# Mutating a nanobody against small nuclear ribonucleoprotein G

The starting design was a 119-residue nanobody modelled against small nuclear ribonucleoprotein G from flowering plants (Mesangiospermae), with its CDR2 and CDR3 loops lying against the target's strands. Everything said here about structure and binding was computed, not measured.

Target sequence: MSRSGQPPDLKKYMDKKLQIKLNANRMVVGTLRGFDQFMNLVVDNTVEVNGDEKTDIGMVVLRGNSVVTVEALEPVNRAQ

Starting nanobody: QVQLVESGGGLVQAGGSLRLSCAASGYISSIVVMGWYRQAPGKERELVAGILLESDTSYYADSVKGRFTISRDNAKNTVYLQMNSLKPEDTAVYYCAAAEDIRFTGAYWGQGTQVTVSS

Co-folded model of the target and the binder:
Amino acid sequence: MSRSGQPPDLKKYMDKKLQIKLNANRMVVGTLRGFDQFMNLVVDNTVEVNGDEKTDIGMVVLRGNSVVTVEALEPVNRAQ
Amino acid sequence: QVQLVESGGGLVQAGGSLRLSCAASGYISSIVVMGWYRQAPGKERELVAGILLESDTSYYADSVKGRFTISRDNAKNTVYLQMNSLKPEDTAVYYCAAAEDIRFTGAYWGQGTQVTVSS
């Protein structure tokens, strides 16, 4: 029996600007470029948001175990 | 502390093929993704392909899907980009890129290798 063995369908978010909440209340905004079955995410044009500070961090990998939520910041327009 | 060295670029006719190589050296233990970006004159640098090293999962820009293949060899520190069915719009400087997870600061870039596709 599979539990919810399928991760969220991240294919629909490919090349979309996402807001990604991480452990310890960290947050990044960037463009999704790749992912794997462990929810390791490749993000580029990435800005980390810490309170009022925003830091450009470029291309980065987010480990799946650190990702709390993934949210599109632009219309993902799956029905459009 | 990470050095990326590309090779394999050159001049090729449309419809032809090239294979790019990127060797990584230095303190590479924290690198979790390697891949390729390209930049044509007057354009922004854009994704071509990448591979997540832990899972061996590859990803591609839509413009190259089906024509380009990223792979790596048993040396684990080298990635290849097989570029088939090349088109003039593939003309660009191709950059190898590597990145760490967010706990570390760093994306690393090679110096680039020119690929020119003539019609």

Numbering runs sequentially along each chain and follows no antibody scheme. In CDR2, Leu52 rested on the target's Phe35, Asp36, Val42 and Val61, and Glu54 formed a salt bridge with target Arg63. CDR3 ran alongside the target strand that carries Val61, hydrogen bonding to its backbone, while Val32 and Val33 of CDR1 touched the same valine. Each mutant was built on, and compared with, the best design so far, called the template.

## CDR2 and the patch around target Phe35

Changing leucine 52 to arginine and threonine 57 to proline gave a far lower predicted affinity. No reliable pose emerged. Arginine brought a charge to the leucine's partly hydrophobic site, and proline constrained the backbone where Thr57 had rested on target Asp36. Either could have been responsible.

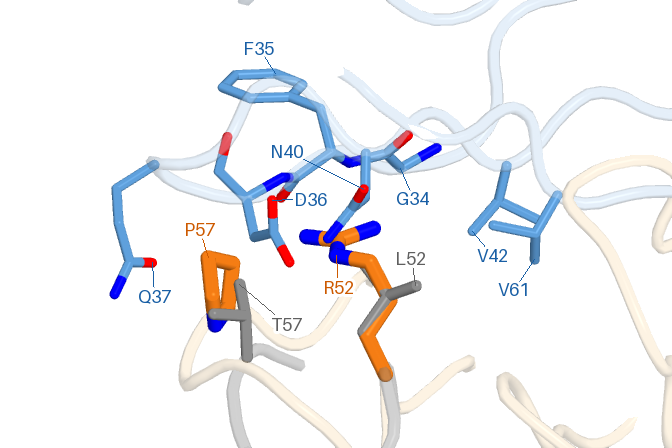
Leucine 52 to arginine and threonine 57 to proline, overlaid on the template's pose near target Phe35, Asp36 and Val42, with old side chains gray, new ones orange and target residues blue. Dashes in these pictures mark polar contacts in a single prediction; the description keeps to bonds found in a majority of the models.

A mutant combining leucine 52 to aspartate, glutamate 100 to asparagine and alanine 107 to glutamine also underperformed badly in silico. It could not be placed with confidence. In CDR3, Glu100 had bonded to target Val61 through its backbone and Ala107 had only grazed target Met59, so the likelier culprit was a negative charge at 52, beside target Asp36.

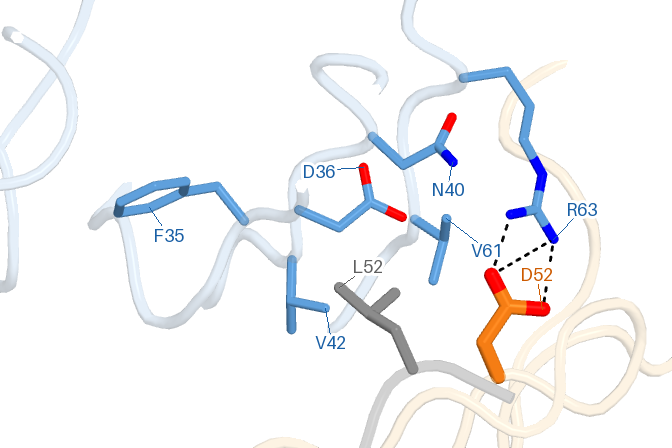
Leucine 52 to aspartate, with target Phe35, Asp36, Val42 and Val61.

## CDR3 along the target strand

With alanine 99 to valine, glutamate 100 to leucine and arginine 103 to glutamate, predicted affinity was higher, and this mutant became the template. Ala99 had touched only target Met59, whereas valine also reached Val60 and Val61. Arg103 had sat near the like charge of target Arg63, whereas glutamate formed a salt bridge with target Arg26.

The pose shifted as well. Leu100 made no lasting contact, losing the backbone bond at that position, and Tyr37 lost its hydrogen bond to target Asp44, but Phe104 settled onto the target's Glu48, Ile57 and Val60. Fuller packing and better-matched charges plausibly helped, though no single mutation could be credited.

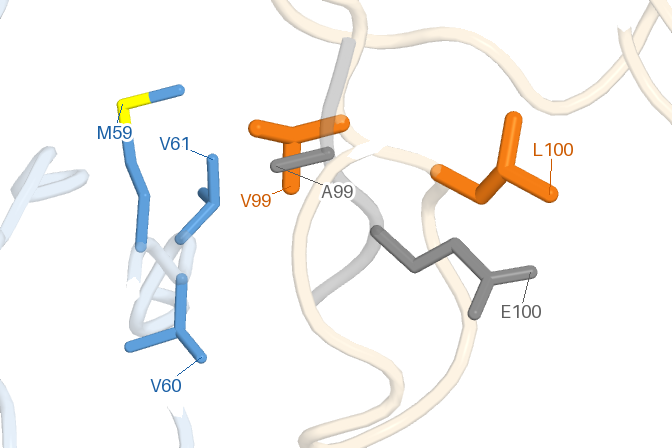
Alanine 99 to valine and glutamate 100 to leucine, with target Met59, Val60 and Val61.

Aspartate 101 to leucine, paired with glutamate 103 to asparagine, lowered predicted affinity. Leucine packed against target Arg63, which the aspartate had only brushed, but Asn103 gave up the salt bridge to target Arg26. Removing negative charge near these arginines may have cost more than the packing returned.

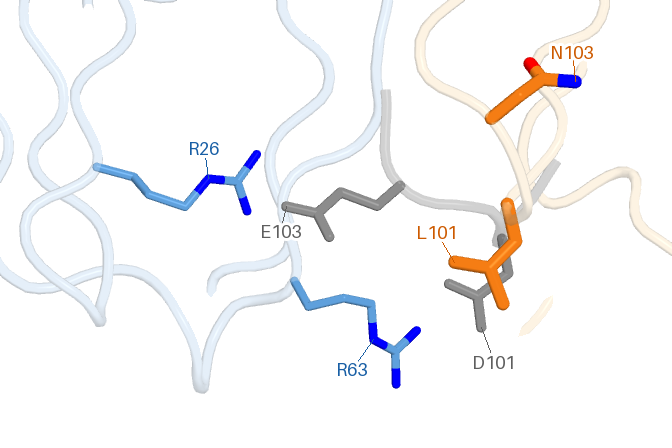
Aspartate 101 to leucine and glutamate 103 to asparagine, with target Arg26 and Arg63.

Predicted affinity fell steeply with tyrosine 59 to threonine and valine 99 to leucine. The model found no convincing pose. Threonine was probably too short to replace the CDR2 ring that had covered the target's Arg33, Gly34 and Val42, and leucine may have fitted poorly in valine's place against the strand.

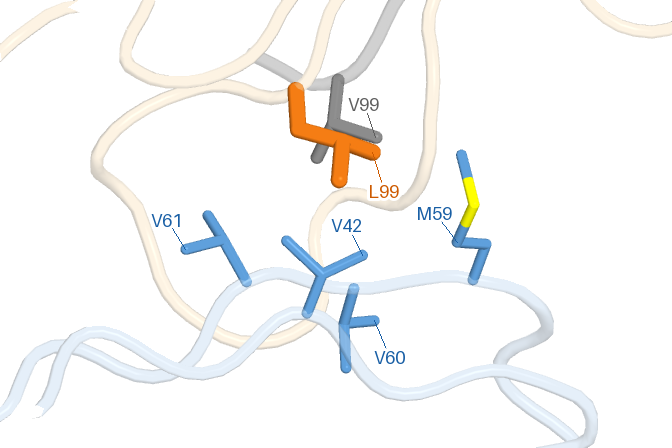
Valine 99 to leucine, with target Val42, Met59, Val60 and Val61.

## The loops around target Arg63 and Arg26

The mutant carrying valine 32 to glutamate, leucine 52 to tyrosine and alanine 97 to tyrosine underperformed by a wide margin in silico. Yet Tyr52 added hydrogen bonds to the target backbone at Gly34, Asn40 and Val42, and Tyr97, in CDR3, packed on target Met59. Glu32 paired with target Arg63, while Glu54 lost that partner and Phe104 left target Glu48 and Ile57. New contacts seem not to have repaid the lost ones, or the cost of burying polar groups.

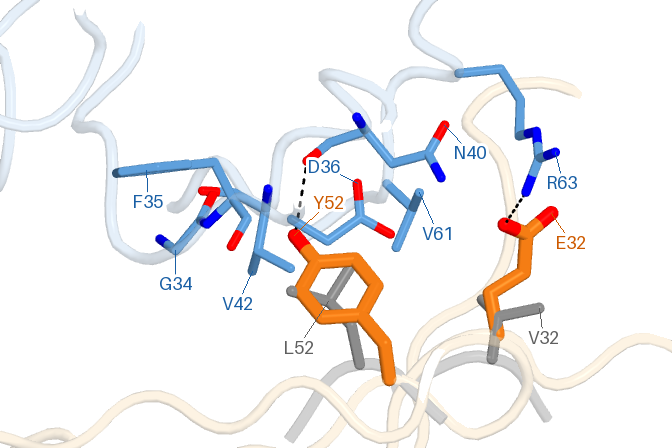
Leucine 52 to tyrosine and valine 32 to glutamate, with target Gly34, Asn40, Val42, Val61 and Arg63.

Glutamate 54 to aspartate with glutamate 103 to tryptophan left predicted affinity much lower. The shorter Asp54 still reached target Arg63, and Trp103 lay against target Arg26 in place of the salt bridge. Leu100 and Ile102 gained backbone bonds to target Val61, but Phe104 came away from the target's Glu48, Ile57 and Val60, suggesting that CDR3 had been rearranged unfavorably.

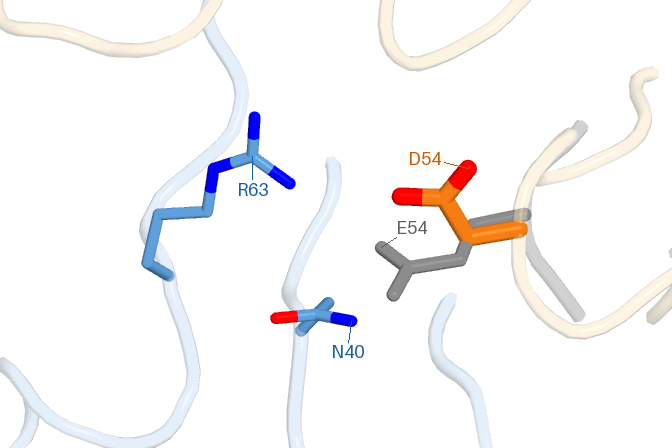
Glutamate 54 to aspartate, with target Asn40 and Arg63.

When glutamate 54 to aspartate was combined with valine 99 to glycine, the mutant greatly underperformed in silico. Its pose was too uncertain to read. Glycine removed the side chain that had covered target Met59 through Val61 and probably loosened the loop, although Asp54, shared with the previous mutant, may also have contributed.

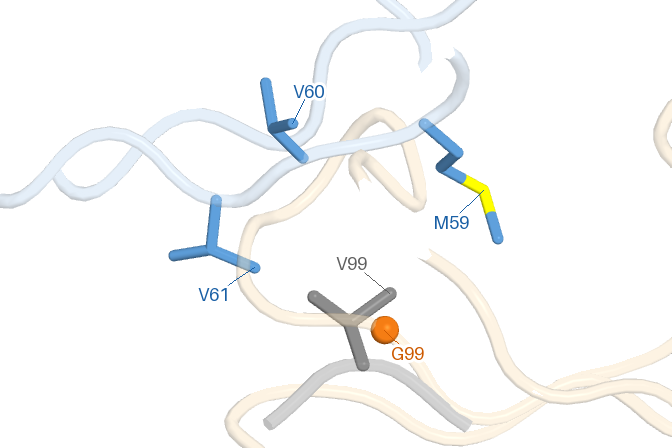
Valine 99 to glycine, superimposed on the template's pose beside target Met59, Val60 and Val61.

Glutamate 103 to alanine and phenylalanine 104 to tyrosine left predicted affinity essentially unchanged. Alanine gave up the salt bridge to target Arg26. Tyrosine kept the phenylalanine's packing on target Glu48 and Ile57 and hydrogen bonded to Glu48, but lost target Arg26, Val60 and Leu62. Either the salt bridge mattered little or the tyrosine compensated for it.

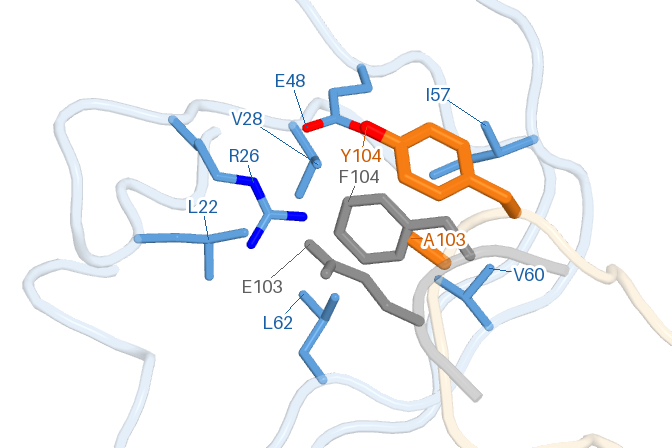
Phenylalanine 104 to tyrosine and glutamate 103 to alanine, with target Arg26, Glu48, Ile57, Val60 and Leu62.

## The loops around target Val61

Valine 32 to leucine together with phenylalanine 104 to tyrosine outperformed the template in silico and replaced it. Leu32 packed on target Val61 as valine had, while Tyr104 this time had no stable contact with the target. Elsewhere, Leu100 gained a backbone hydrogen bond to target Val61, Ile102 reached target Ile57 and Leu52 reached target Asn40. The mutated residues' own contacts did not explain the gain, which may have come from better seating of the loops.

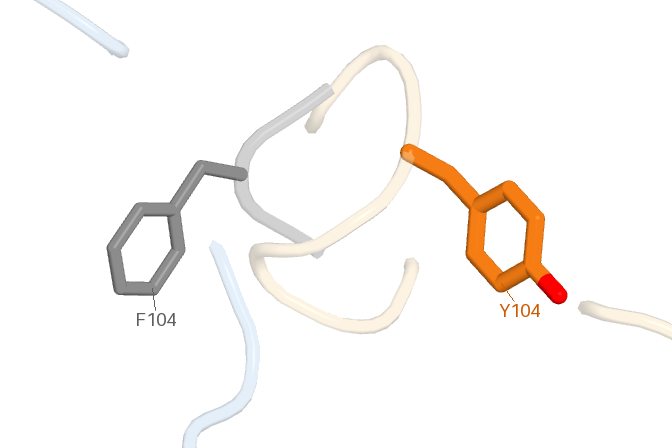
Phenylalanine 104 to tyrosine, with the earlier binder overlaid on the new pose and no target residue near enough to draw.

Isoleucine 102 to valine and glycine 106 to arginine made predicted affinity far lower. Ile102 had packed among the target's Ile57, Val60 and Leu62 and bonded to the Val61 backbone. The smaller valine kept none of this, and Leu100 lost its backbone bond too. Arg106 lay against target Ile57, where its bulk may have helped push the loop off the strand.

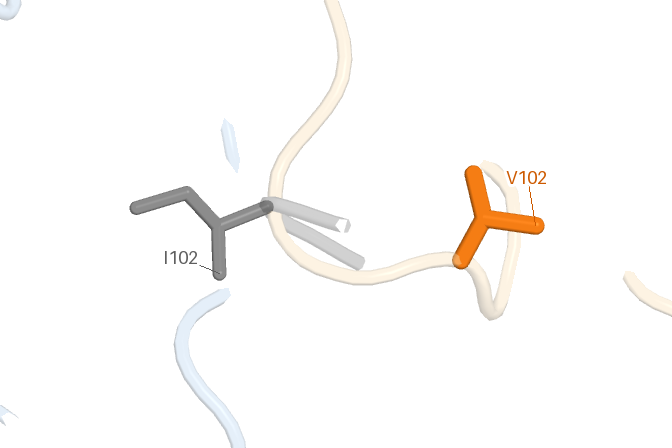
Isoleucine 102 to valine, with the earlier binder overlaid on the new pose and no target residue within drawing range.

A mutant with serine 55 to glycine, glutamate 103 to tyrosine and glycine 106 to aspartate underperformed severely in silico. No dependable pose was obtained. The mutations removed the CDR2 serine's hydrogen bond to target Asp36 and the salt bridge to target Arg26, and put a charge where glycine had skimmed the hydrophobic target Met59 and Val60. Their effects could not be separated.

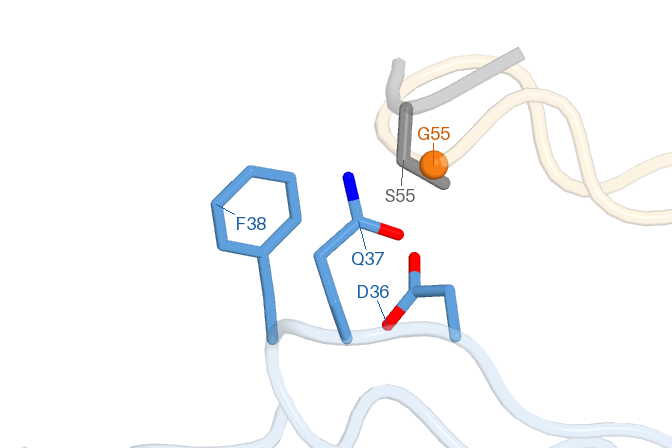
Serine 55 to glycine, with target Asp36, Gln37 and Phe38.

Leucine 52 to lysine plus tyrosine 59 to glutamine sharply reduced predicted affinity. The binding position was again unresolved. Both original residues had packed on target Val42 and the stretch from Arg33 to Asp36, and flexible polar side chains were presumably poor substitutes there.

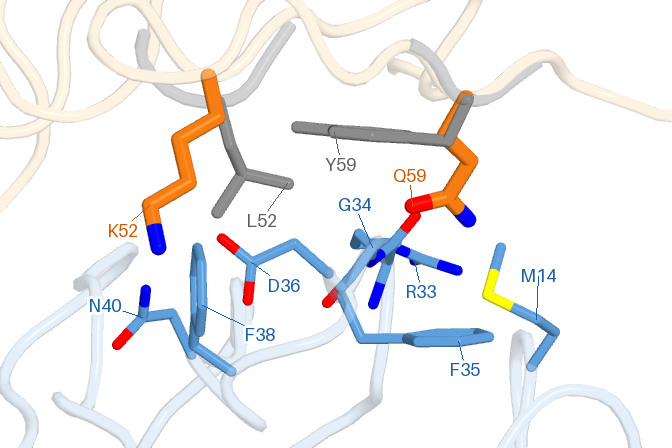
Tyrosine 59 to glutamine and leucine 52 to lysine, overlaid on the template's pose near target Arg33, Gly34, Phe35 and Asp36.

Aspartate 101 to asparagine, made alone, underperformed in silico. Aspartate had lightly touched target Val61 and Arg63, while asparagine lightly touched target Val60 and Val61. The framework's Arg45 also lost a salt bridge to target Asp44. Since the two side chains are similar in size, a negative charge near target Arg63 probably helped even without close contact, consistent with the earlier leucine mutant.

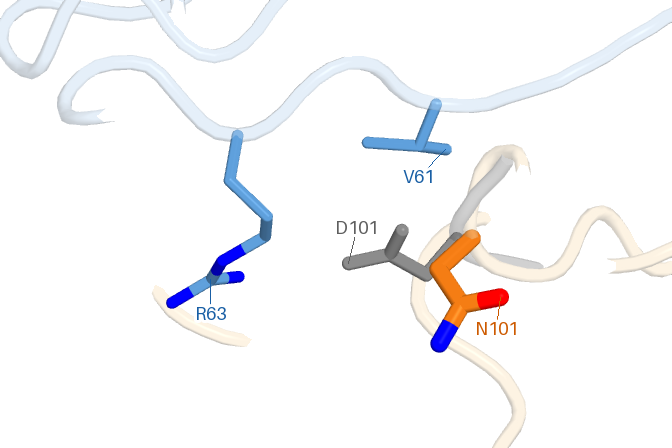
Aspartate 101 to asparagine, with target Val61 and Arg63.

Predicted affinity was much lower after leucine 32 to proline, tyrosine 59 to valine and valine 99 to isoleucine. Pro32 and Ile99 kept their predecessors' target partners, but Val59 only skirted the surface that tyrosine had covered at target Arg33 and Gly34, and no longer packed on Val42. The missing ring was the most visible loss, though proline may also have strained CDR1.

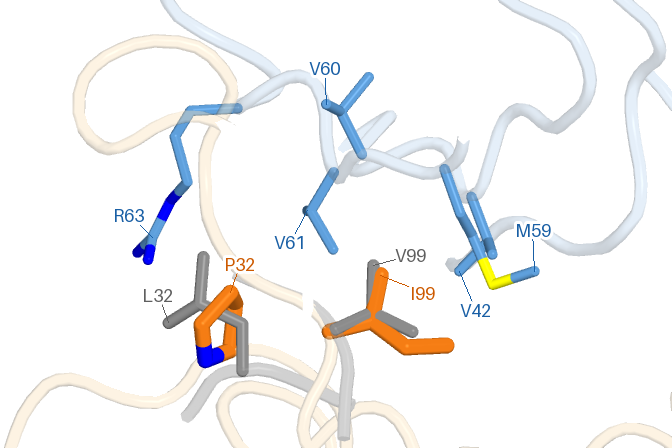
Valine 99 to isoleucine and leucine 32 to proline, with target Met59, Val60 and Val61.

Alanine 107 to tyrosine performed on a par with the template in silico and was not kept. The ring packed on target Gly58 and Met59, replacing alanine's backbone hydrogen bond to Met59. Tyr37 regained its bond to target Asp44, while Val33, Arg45 and Leu52 each lost some contact, so the changes apparently cancelled out.

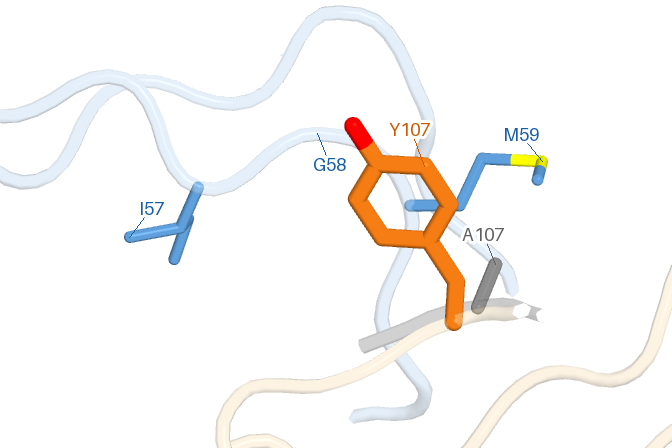
Alanine 107 to tyrosine, with target Ile57, Gly58 and Met59.

## The target surface beneath binder position 52

Leucine 52 to phenylalanine, on its own, raised predicted affinity and gave the next template. The ring retained leucine's contacts with the target's Phe35, Asp36, Asn40 and Val42 and extended to Gly34 and Leu41, although Tyr59 no longer packed on target Val42. A broad, nonpolar side chain appeared to fill this site more completely, without the hydroxyl that tyrosine had brought.

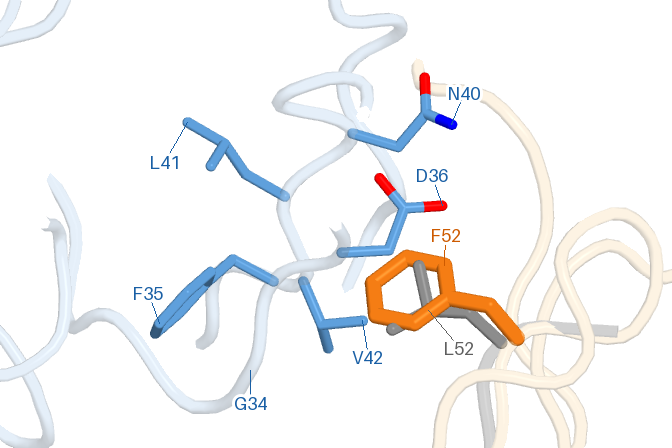
Leucine 52 to phenylalanine, with target Gly34, Phe35, Asp36, Asn40, Leu41 and Val42.

Phenylalanine 52 to isoleucine with glutamate 103 to glutamine underperformed heavily in silico. Isoleucine lost the target's Gly34, Asn40 and Leu41, and glutamine lost the salt bridge to target Arg26. Because an earlier mutant had tolerated losing that bridge, reduced coverage at 52 was the likelier cause.

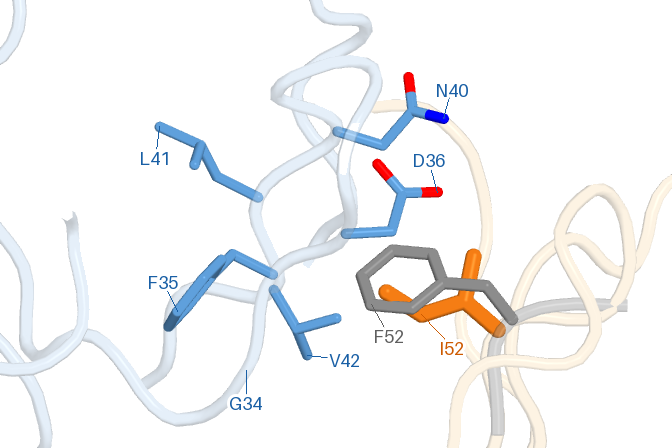
Phenylalanine 52 to isoleucine, with target Gly34, Phe35, Asp36, Asn40, Leu41 and Val42.

## The interface as a whole

The best design was the template carrying Phe52, together with Leu32, Val99, Leu100, Glu103 and Tyr104 from earlier mutants. Its interface was modelled with confidence, and its predicted affinity was far higher than that of the starting nanobody.

Final nanobody: QVQLVESGGGLVQAGGSLRLSCAASGYISSILVMGWYRQAPGKERELVAGIFLESDTSYYADSVKGRFTISRDNAKNTVYLQMNSLKPEDTAVYYCAAVLDIEYTGAYWGQGTQVTVSS

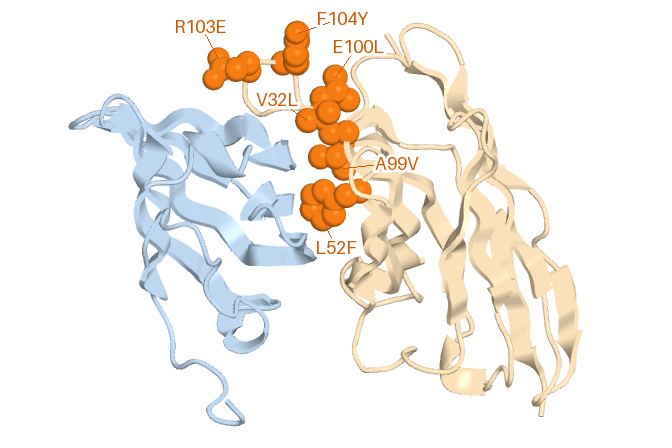
The final complex, with the target pale blue, the binder pale orange and side chains that differ from the start shown as orange spheres.

The predictions favored a binder that covered two neighboring surfaces. On the patch around target Gly34, Phe35 and Val42, they favored phenylalanine at binder position 52, flanked by Tyr59 and by Ser55 bonding to target Asp36. Along the strand from target Met59 to Leu62, they favored a compact valine at 99, isoleucine at 102 and backbone hydrogen bonds from 100 and 102 to target Val61, with a hydrophobic residue at 32 alongside.

Around these surfaces, acidic binder residues suited the target's arginines: Glu54 and Asp101 near Arg63 and, less certainly, Glu103 at Arg26. Positions 104 and 107 appeared more tolerant. The predictions argued against charge at 52, smaller residues at 59 or 102, glycine or larger residues at 99, charged replacements for Gly106, and neutralizing Asp101. Only the last of these was tested in isolation, so the others remain inferences from combined mutations.